Nanobody substitutions against a KANL3/Tex30 alpha/beta hydrolase-like protein

The target was a KANL3/Tex30 alpha/beta hydrolase-like domain-containing protein from Mycobacteriales: MSSVSEFDVSDDDGGASEDRVVGTLHRPDADPRAVVVLAHGAGANREATILVAVADELCARGLAVARIDLPYRQRRPKGPPSPSGAGRDRDGIRAATAHVGAVVDRDVPVFVGGHSYGGRQASMVAAESPGLVDGLILTSYPLHPPGKPDRLRTEHFPEIDCGVVVVHGASDPFATHDELVAALELVPGPTTLVEIAGVGHDLRPDRKPVAALTGDAVFAALF

The starting binder was a 123-residue nanobody: QVQLVESGGGLVQPGGSLRLSCAASGFDLGSYYATWVRQAPGKGPEWIATILNNGNTLYDDSTKGRFTISRDNAKNTLYLQMTSLKPEDTALYYCAKSKILVIGAEFAPFYYRGPGTQVTVSS

Backbone model:
Amino acid sequence: MSSVSEFDVSDDDGGASEDRVVGTLHRPDADPRAVVVLAHGAGANREATILVAVADELCARGLAVARIDLPYRQRRPKGPPSPSGAGRDRDGIRAATAHVGAVVDRDVPVFVGGHSYGGRQASMVAAESPGLVDGLILTSYPLHPPGKPDRLRTEHFPEIDCGVVVVHGASDPFATHDELVAALELVPGPTTLVEIAGVGHDLRPDRKPVAALTGDAVFAALF
Amino acid sequence: QVQLVESGGGLVQPGGSLRLSCAASGFDLGSYYATWVRQAPGKGPEWIATILNNGNTLYDDSTKGRFTISRDNAKNTLYLQMTSLKPEDTALYYCAKSKILVIGAEFAPFYYRGPGTQVTVSS
Repeated sequence: MSSVSEFDVSDDDGGASEDRVVGTLHRPDADPRAVVVLAHGAGANREATILVAVADELCARGLAVARIDLPYRQRRPKGPPSPSGAGRDRDGIRAATAHVGAVVDRDVPVFVGGHSYGGRQASMVAAESPGLVDGLILTSYPLHPPGKPDRLRTEHFPEIDCGVVVVHGASDPFATHDELVAALELVPGPTTLVEIAGVGHDLRPDRKPVAALTGDAVFAALF
Repeated sequence: QVQLVESGGGLVQPGGSLRLSCAASGFDLGSYYATWVRQAPGKGPEWIATILNNGNTLYDDSTKGRFTISRDNAKNTLYLQMTSLKPEDTALYYCAKSKILVIGAEFAPFYYRGPGTQVTVSS
């Protein structure tokens, strides 16, 4: 039977309590085959339905999974992040990753990811921190702002040196299928795109088998 | 020059077996995702199975348990072992390679693919 615990981690450079990352760690019964850190999208927190669904699924399959509140959520109980705070959010992902790795205390792969904004920050962590991340799990990657397809958020893609799983709703206004496929060509290694018909940015994990399909893709592509 | 050439198709009775081959040249098949796709008359392309660069495999539910994808890196060749064949399996079968595996969408035309080999399941 899996277990769930809470954690609260300040960044390693002694930041204020408002810069800390808090999270919920799902731990499987058996020794974990990997550690996973998942961050929420703008306007959400670690209790977002998509994060809970993916964490439950991956933990049931033997992974240790942390759902985190990004540092900006400590400063802002509601609402979106400030663009100027994104670097601190990425530091929070690194700090949570280090913490979960220490708690699990095993030489296993490290995956990071998240939904929308959180996934984007995780993908930038992978690009900025060679060797830290063994795989990315990105739900509803916000490729460009809705209605602004030329404003691509792909500058870091060529620097991603790990496997990538992207889960995309076919009606998501942040990317068309063709746009996302073209963008993923910028990632040096092979990638996996899971497309979910009939849903948009929220993926509706309550109505579509999003968690199961994500788990299948993660185990096929990242192990 | 990149090339994929399928073979091994033919006429077979229901319940029979066939092994399809896809010979790759001009690139290392093991560095890509390699996929079998089929297209029946009057239907769109249907994804069957993919073998990833790490050797892991994924299957569509309709053929899972009856079809097996495999790859021989030394021969640079992809295989599809088909058993318990049904008339509904009648189609043009072709292999494709890509750096991107797409699950849950129709086969994308940007995938590089061969000309295919016909499989006909009939009494």

The site centered on a target strand, Thr191 to Glu195, and the loop leading into it. Helical residues from His177 to Glu185 and from Ala217 to Leu222 flanked it. In the starting design, the nanobody's CDR3 paired with the strand through backbone hydrogen bonds, CDR1 met target Pro190 and Thr191, and CDR2 covered target Ala220 and Ala221.

Numbering is sequential along each chain, with no antibody scheme, and every residue mentioned here with a number above 123 is the target's, while the rest are the binder's. All structures and binding effects were computed, so they would need confirming by experiment. Each design was compared with its parent, the best design up to that point.

The predicted outcome of p.Leu58Ile was no real change in binding. This CDR2 residue rested against target Ala220 as either leucine or isoleucine, which suggests that the small nonpolar patch accepted both shapes. Binder Phe110 lost its contact with target Val181 at no evident cost. The parent kept Leu58.

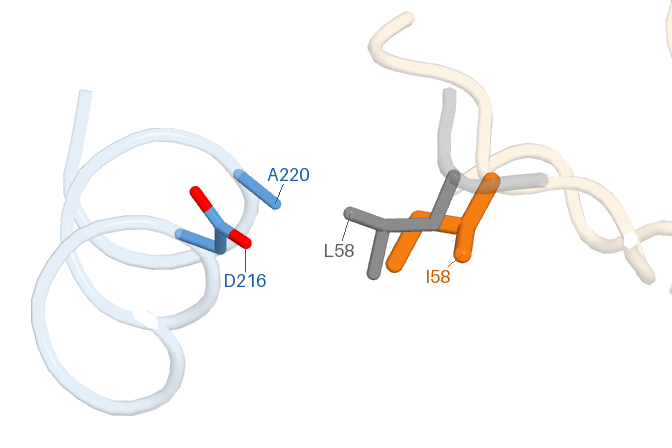
The p.Leu58Ile substitution beside target Asp216 and Ala220, with the old side chain gray, the new one orange and target residues blue. The close-ups each come from a single predicted structure, whose polar contacts are dashed; the text counts only contacts that most of the models share.

In CDR1, p.Tyr33His strengthened predicted binding. Tyrosine had leaned on target Pro190 and Thr191, whereas histidine stayed against Pro190 and formed a hydrogen bond to the Thr191 backbone. A compact polar ring probably suited this spot, where it could cover the proline and also reach the main chain. This design became the parent.

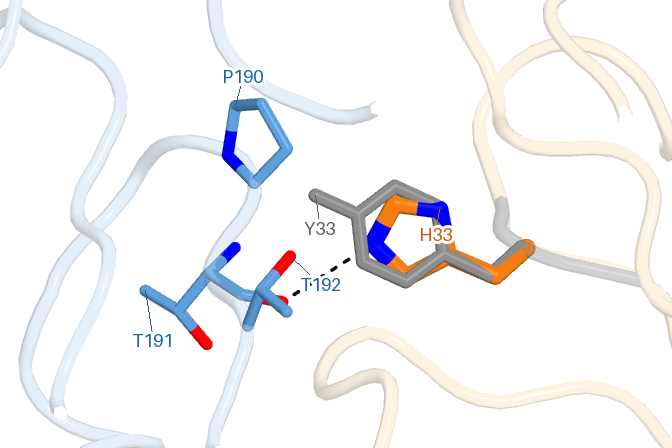
The p.Tyr33His substitution with target Pro190, Thr191 and Thr192.

The CDR3 pair p.Ala108Pro + p.Pro109His was expected to raise affinity. Neither position touched the target consistently before or after, so the contacts did not explain the gain. Shifting the proline may have favored a useful loop shape, but the two substitutions were never separated. Both were carried forward.

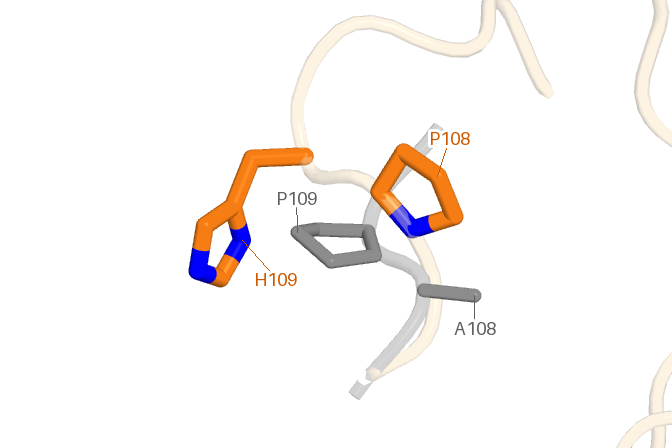
The p.Ala108Pro + p.Pro109His substitutions, with no target residue near enough to draw.

Against that parent, p.His33Trp likely lost on binding, by a wide computed margin. Tryptophan kept the hydrogen bond to the target Thr191 backbone and lay against Pro190 and Thr191. However, binder Lys99 lost its salt bridge to target Glu185 and its contact with Gly189. I suspect the bulky indole disturbed the neighboring CDR3, which would fit the smallest of the three rings doing best here. His33 stayed.

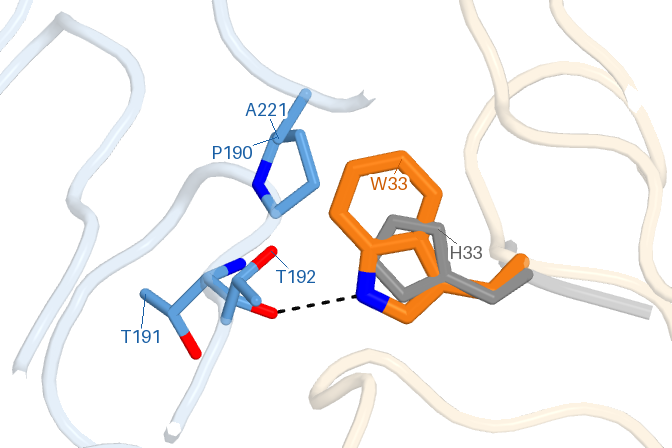
The p.His33Trp substitution with target Pro190, Thr191, Thr192 and Ala221.

For p.Lys99Asn in CDR3, the computed verdict was strongly destabilizing for binding. Besides pairing with the charge of target Glu185, lysine had hydrogen-bonded to the Glu185 and Val187 backbones and lain along Glu185, Gly189 and Pro190. The short, neutral asparagine bonded to the Val187 and Gly189 backbones and kept the main-chain link to Thr191, but no longer engaged Glu185. Binder Val102 also lost target His177, and binder Ile103 lost Thr192.

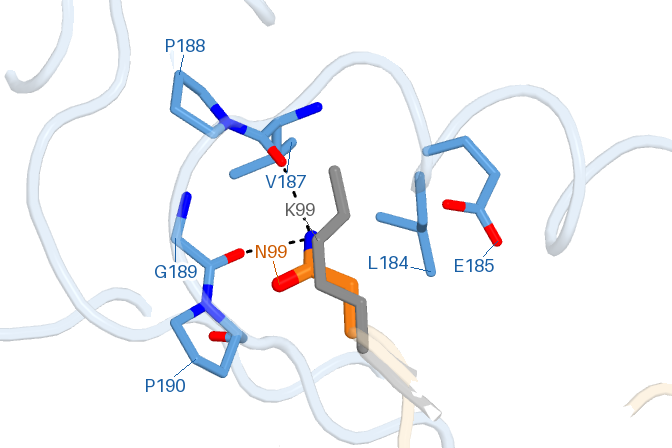
The p.Lys99Asn substitution near target Glu185, Val187 and Gly189.

My read on p.Lys99Leu, from the prediction, was a probable loss in affinity. Leucine retained the target Pro190 contact and the backbone bond to Thr191, while binder Ile103 again came away from Thr192. A hydrocarbon side chain could plausibly replace part of lysine's stem, but it had no charged tip for the salt bridge or the other hydrogen bonds.

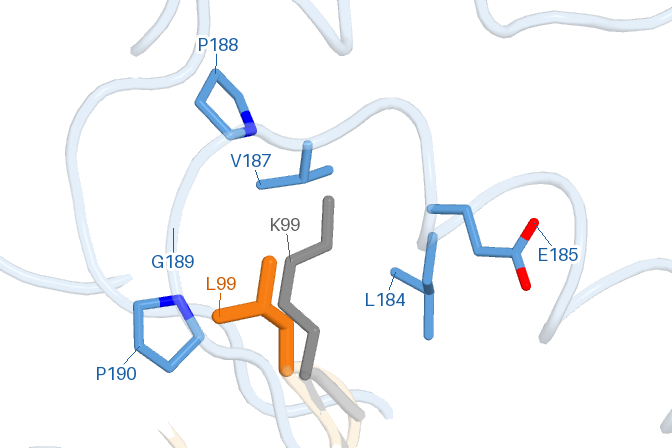
The p.Lys99Leu substitution near target Glu185, Val187 and Pro190.

The modelled outcome of p.Leu29Ile + p.Lys99Asn was a large loss of binding. Position 29 in CDR1 made no lasting target contact with either side chain. Asn99 this time held only the backbone bond to target Thr191, and the contacts of binder Leu52 with Ala220 and binder Val102 with His177 disappeared. Since p.Lys99Asn alone had been very costly, it probably accounted for the result.

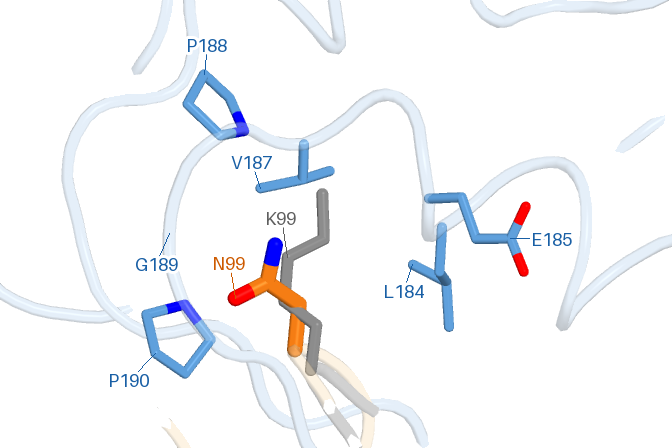
The p.Lys99Asn substitution from this pair, with target Leu184, Glu185 and Val187 through Pro190.

Along the strand-pairing stretch of CDR3, p.Leu101Val + p.Ile103Tyr greatly weakened predicted binding. Both positions kept their backbone hydrogen bonds, and Val101 still touched target Thr192. Tyr103 met only Val194, where isoleucine had spanned Thr192 and Val194. Binder Val102 gained a contact with target Leu193, but the Lys99 salt bridge went. The new shapes may have seated the loop less well, though neither could be blamed individually.

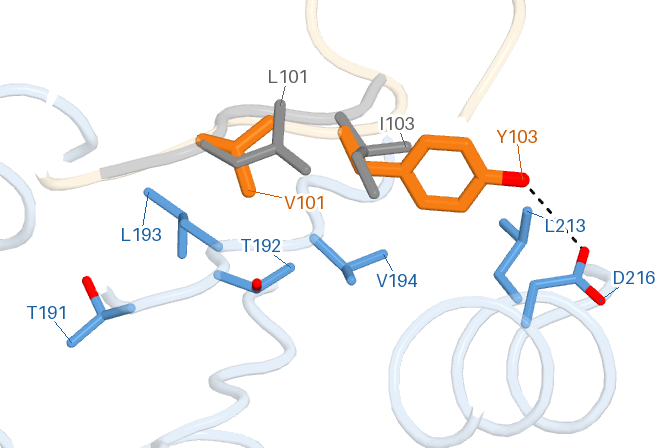
The p.Leu101Val + p.Ile103Tyr substitutions with target Thr191 through Val194, Leu213 and Asp216.

Between those positions, p.Val102Gly was expected to lower affinity. Valine had sat against target His177, while glycine only grazed Leu193. Binder Ile103 picked up target Ala217, and Lys99 lost its salt bridge. Valine favors an extended backbone and glycine is very flexible, so the substitution probably both removed a contact and loosened the paired segment.

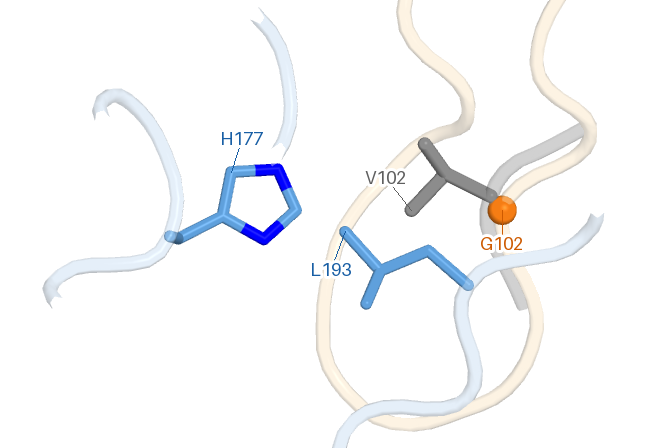
The p.Val102Gly substitution with target His177 and Leu193.

Against the same parent, p.Lys99Phe was predicted to lose heavily on binding. The ring lay across target Pro188, Gly189 and Pro190, and the backbone bond to Thr191 survived, but lysine's polar links to Glu185 and Val187 were gone. Binder Val102 gained Leu193 while Ile103 lost Thr192. With polar, aliphatic and aromatic replacements all falling short, lysine's combination of reach and positive charge looked important.

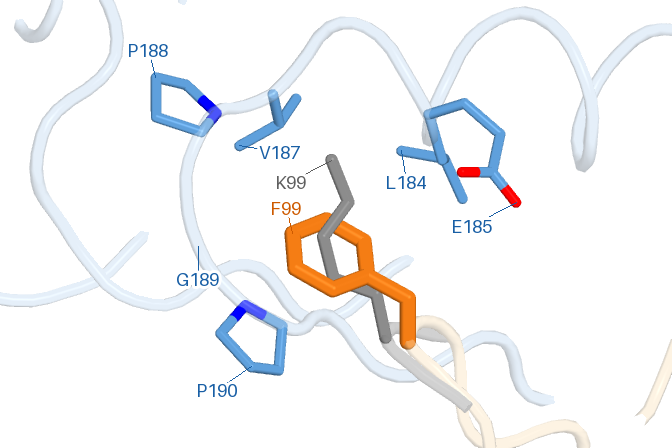
The p.Lys99Phe substitution near target Glu185, Pro188, Gly189 and Pro190.

For p.Leu101Ser + p.Phe110Tyr, the modelled verdict was sharply destabilizing for binding. Ser101 kept the backbone bonds to target Thr191 and Leu193 and still touched Thr192, though serine offers much less nonpolar surface. Tyr110 did not hold phenylalanine's contact with target Val181, and the Lys99 salt bridge was lost. Added polarity at either CDR3 position could have been responsible.

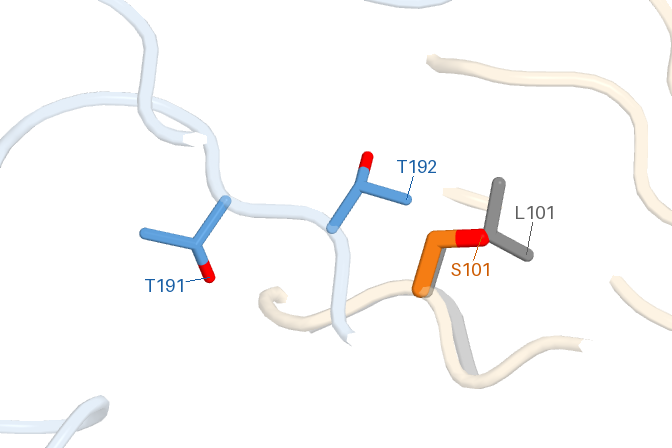
The p.Leu101Ser substitution with target Thr191 and Thr192.

My read on p.Ala105Ile was a probable gain in predicted affinity. Alanine at this CDR3 position had reached only target Glu195, whereas isoleucine touched both Glu195 and His177. The larger branched side chain apparently filled space between the end of the strand and the adjacent helix. This design became the parent.

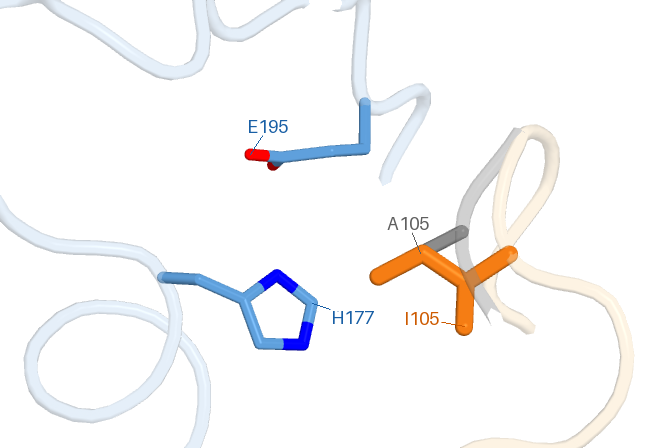
The p.Ala105Ile substitution with target His177 and Glu195.

The computed outcome of p.Val102His was a steep loss of binding. Valine's firm contact with target His177 gave way to glancing ones with His177, Val181 and Leu193. Binder Lys99 also stopped nestling against Glu185 and Pro190. Taken with the glycine result, this suggested a space suited to a compact nonpolar side chain.

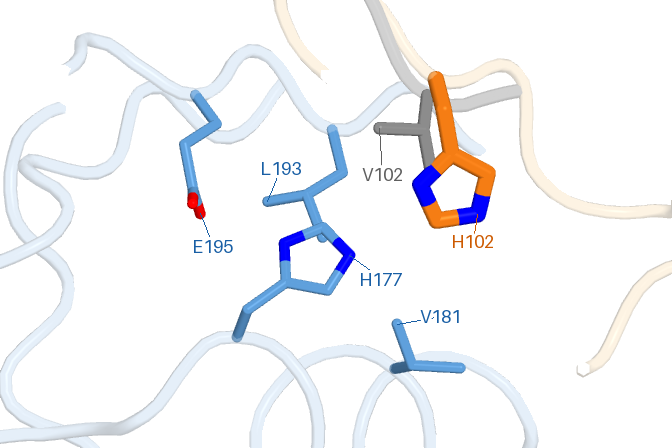
The p.Val102His substitution with target His177, Val181, Leu193 and Glu195.

Spanning CDR1 and CDR3, p.Asp28Thr + p.Ile105Ala weakened modelled binding. Position 28 had no persistent target contact in either form. Ala105 kept target Glu195 but gave up His177, and binder Lys99 lost Pro190. Undoing the earlier gain at 105 was the simplest explanation, although an effect from position 28 could not be excluded.

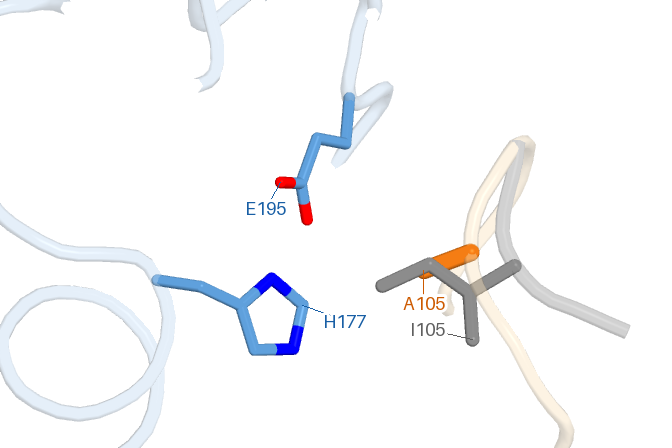
The p.Ile105Ala substitution with target His177 and Glu195.

The pair p.Asn54Arg + p.Gly104His was expected to lower affinity substantially. In CDR2, Asn54 had hydrogen-bonded to the backbones of target Ala220 and Ala221, and arginine traded those bonds for a contact with Leu222. In CDR3, Gly104 had just brushed Glu195, while histidine settled against Leu213. Binder Lys99 lost Pro190 as well. The cost could have come from the missing hydrogen bonds, the loss of glycine's backbone freedom, or both. The parent was retained.

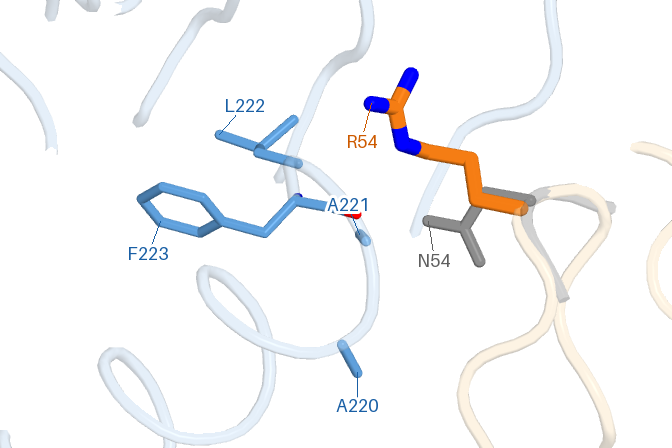
The p.Asn54Arg substitution with target Ala220, Ala221, Leu222 and Phe223.

The best design overall carried p.Tyr33His + p.Ala105Ile + p.Ala108Pro + p.Pro109His. It was predicted to bind far better than the start, with a confidently modelled interface.

Its sequence was: QVQLVESGGGLVQPGGSLRLSCAASGFDLGSYHATWVRQAPGKGPEWIATILNNGNTLYDDSTKGRFTISRDNAKNTLYLQMTSLKPEDTALYYCAKSKILVIGIEFPHFYYRGPGTQVTVSS

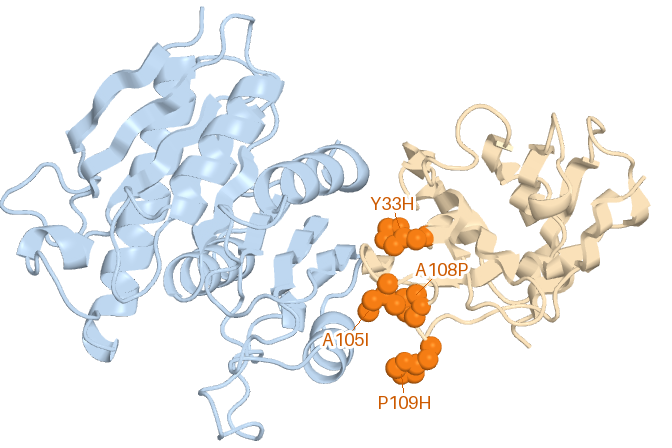
The whole final complex, with the target pale blue, the binder pale orange and side chains that differ from the start as orange spheres.

For this target, the predictions favored a CDR3 that paired with the Thr191 to Glu195 strand through the backbone of binder positions 99, 101 and 103. That pairing survived in several poor designs, so the side chains mattered too. The preferred set was a long, positive Lys99 facing target Glu185, a compact Val102 and a larger aliphatic Ile105 against His177, and a small hydrogen-bonding ring, His33, beside Pro190. Pro108 and His109 helped as a pair without steady target contact, and position 58 accepted leucine or isoleucine.

The predictions also favored keeping nonpolar Leu101, Ile103 and Phe110, along with Asn54 and Gly104, though these were only changed in pairs. They argued against neutral replacements at 99, tryptophan at 33, and glycine or histidine at 102. Several losing substitutions elsewhere also broke the salt bridge between binder Lys99 and target Glu185, so I would check that contact after any change.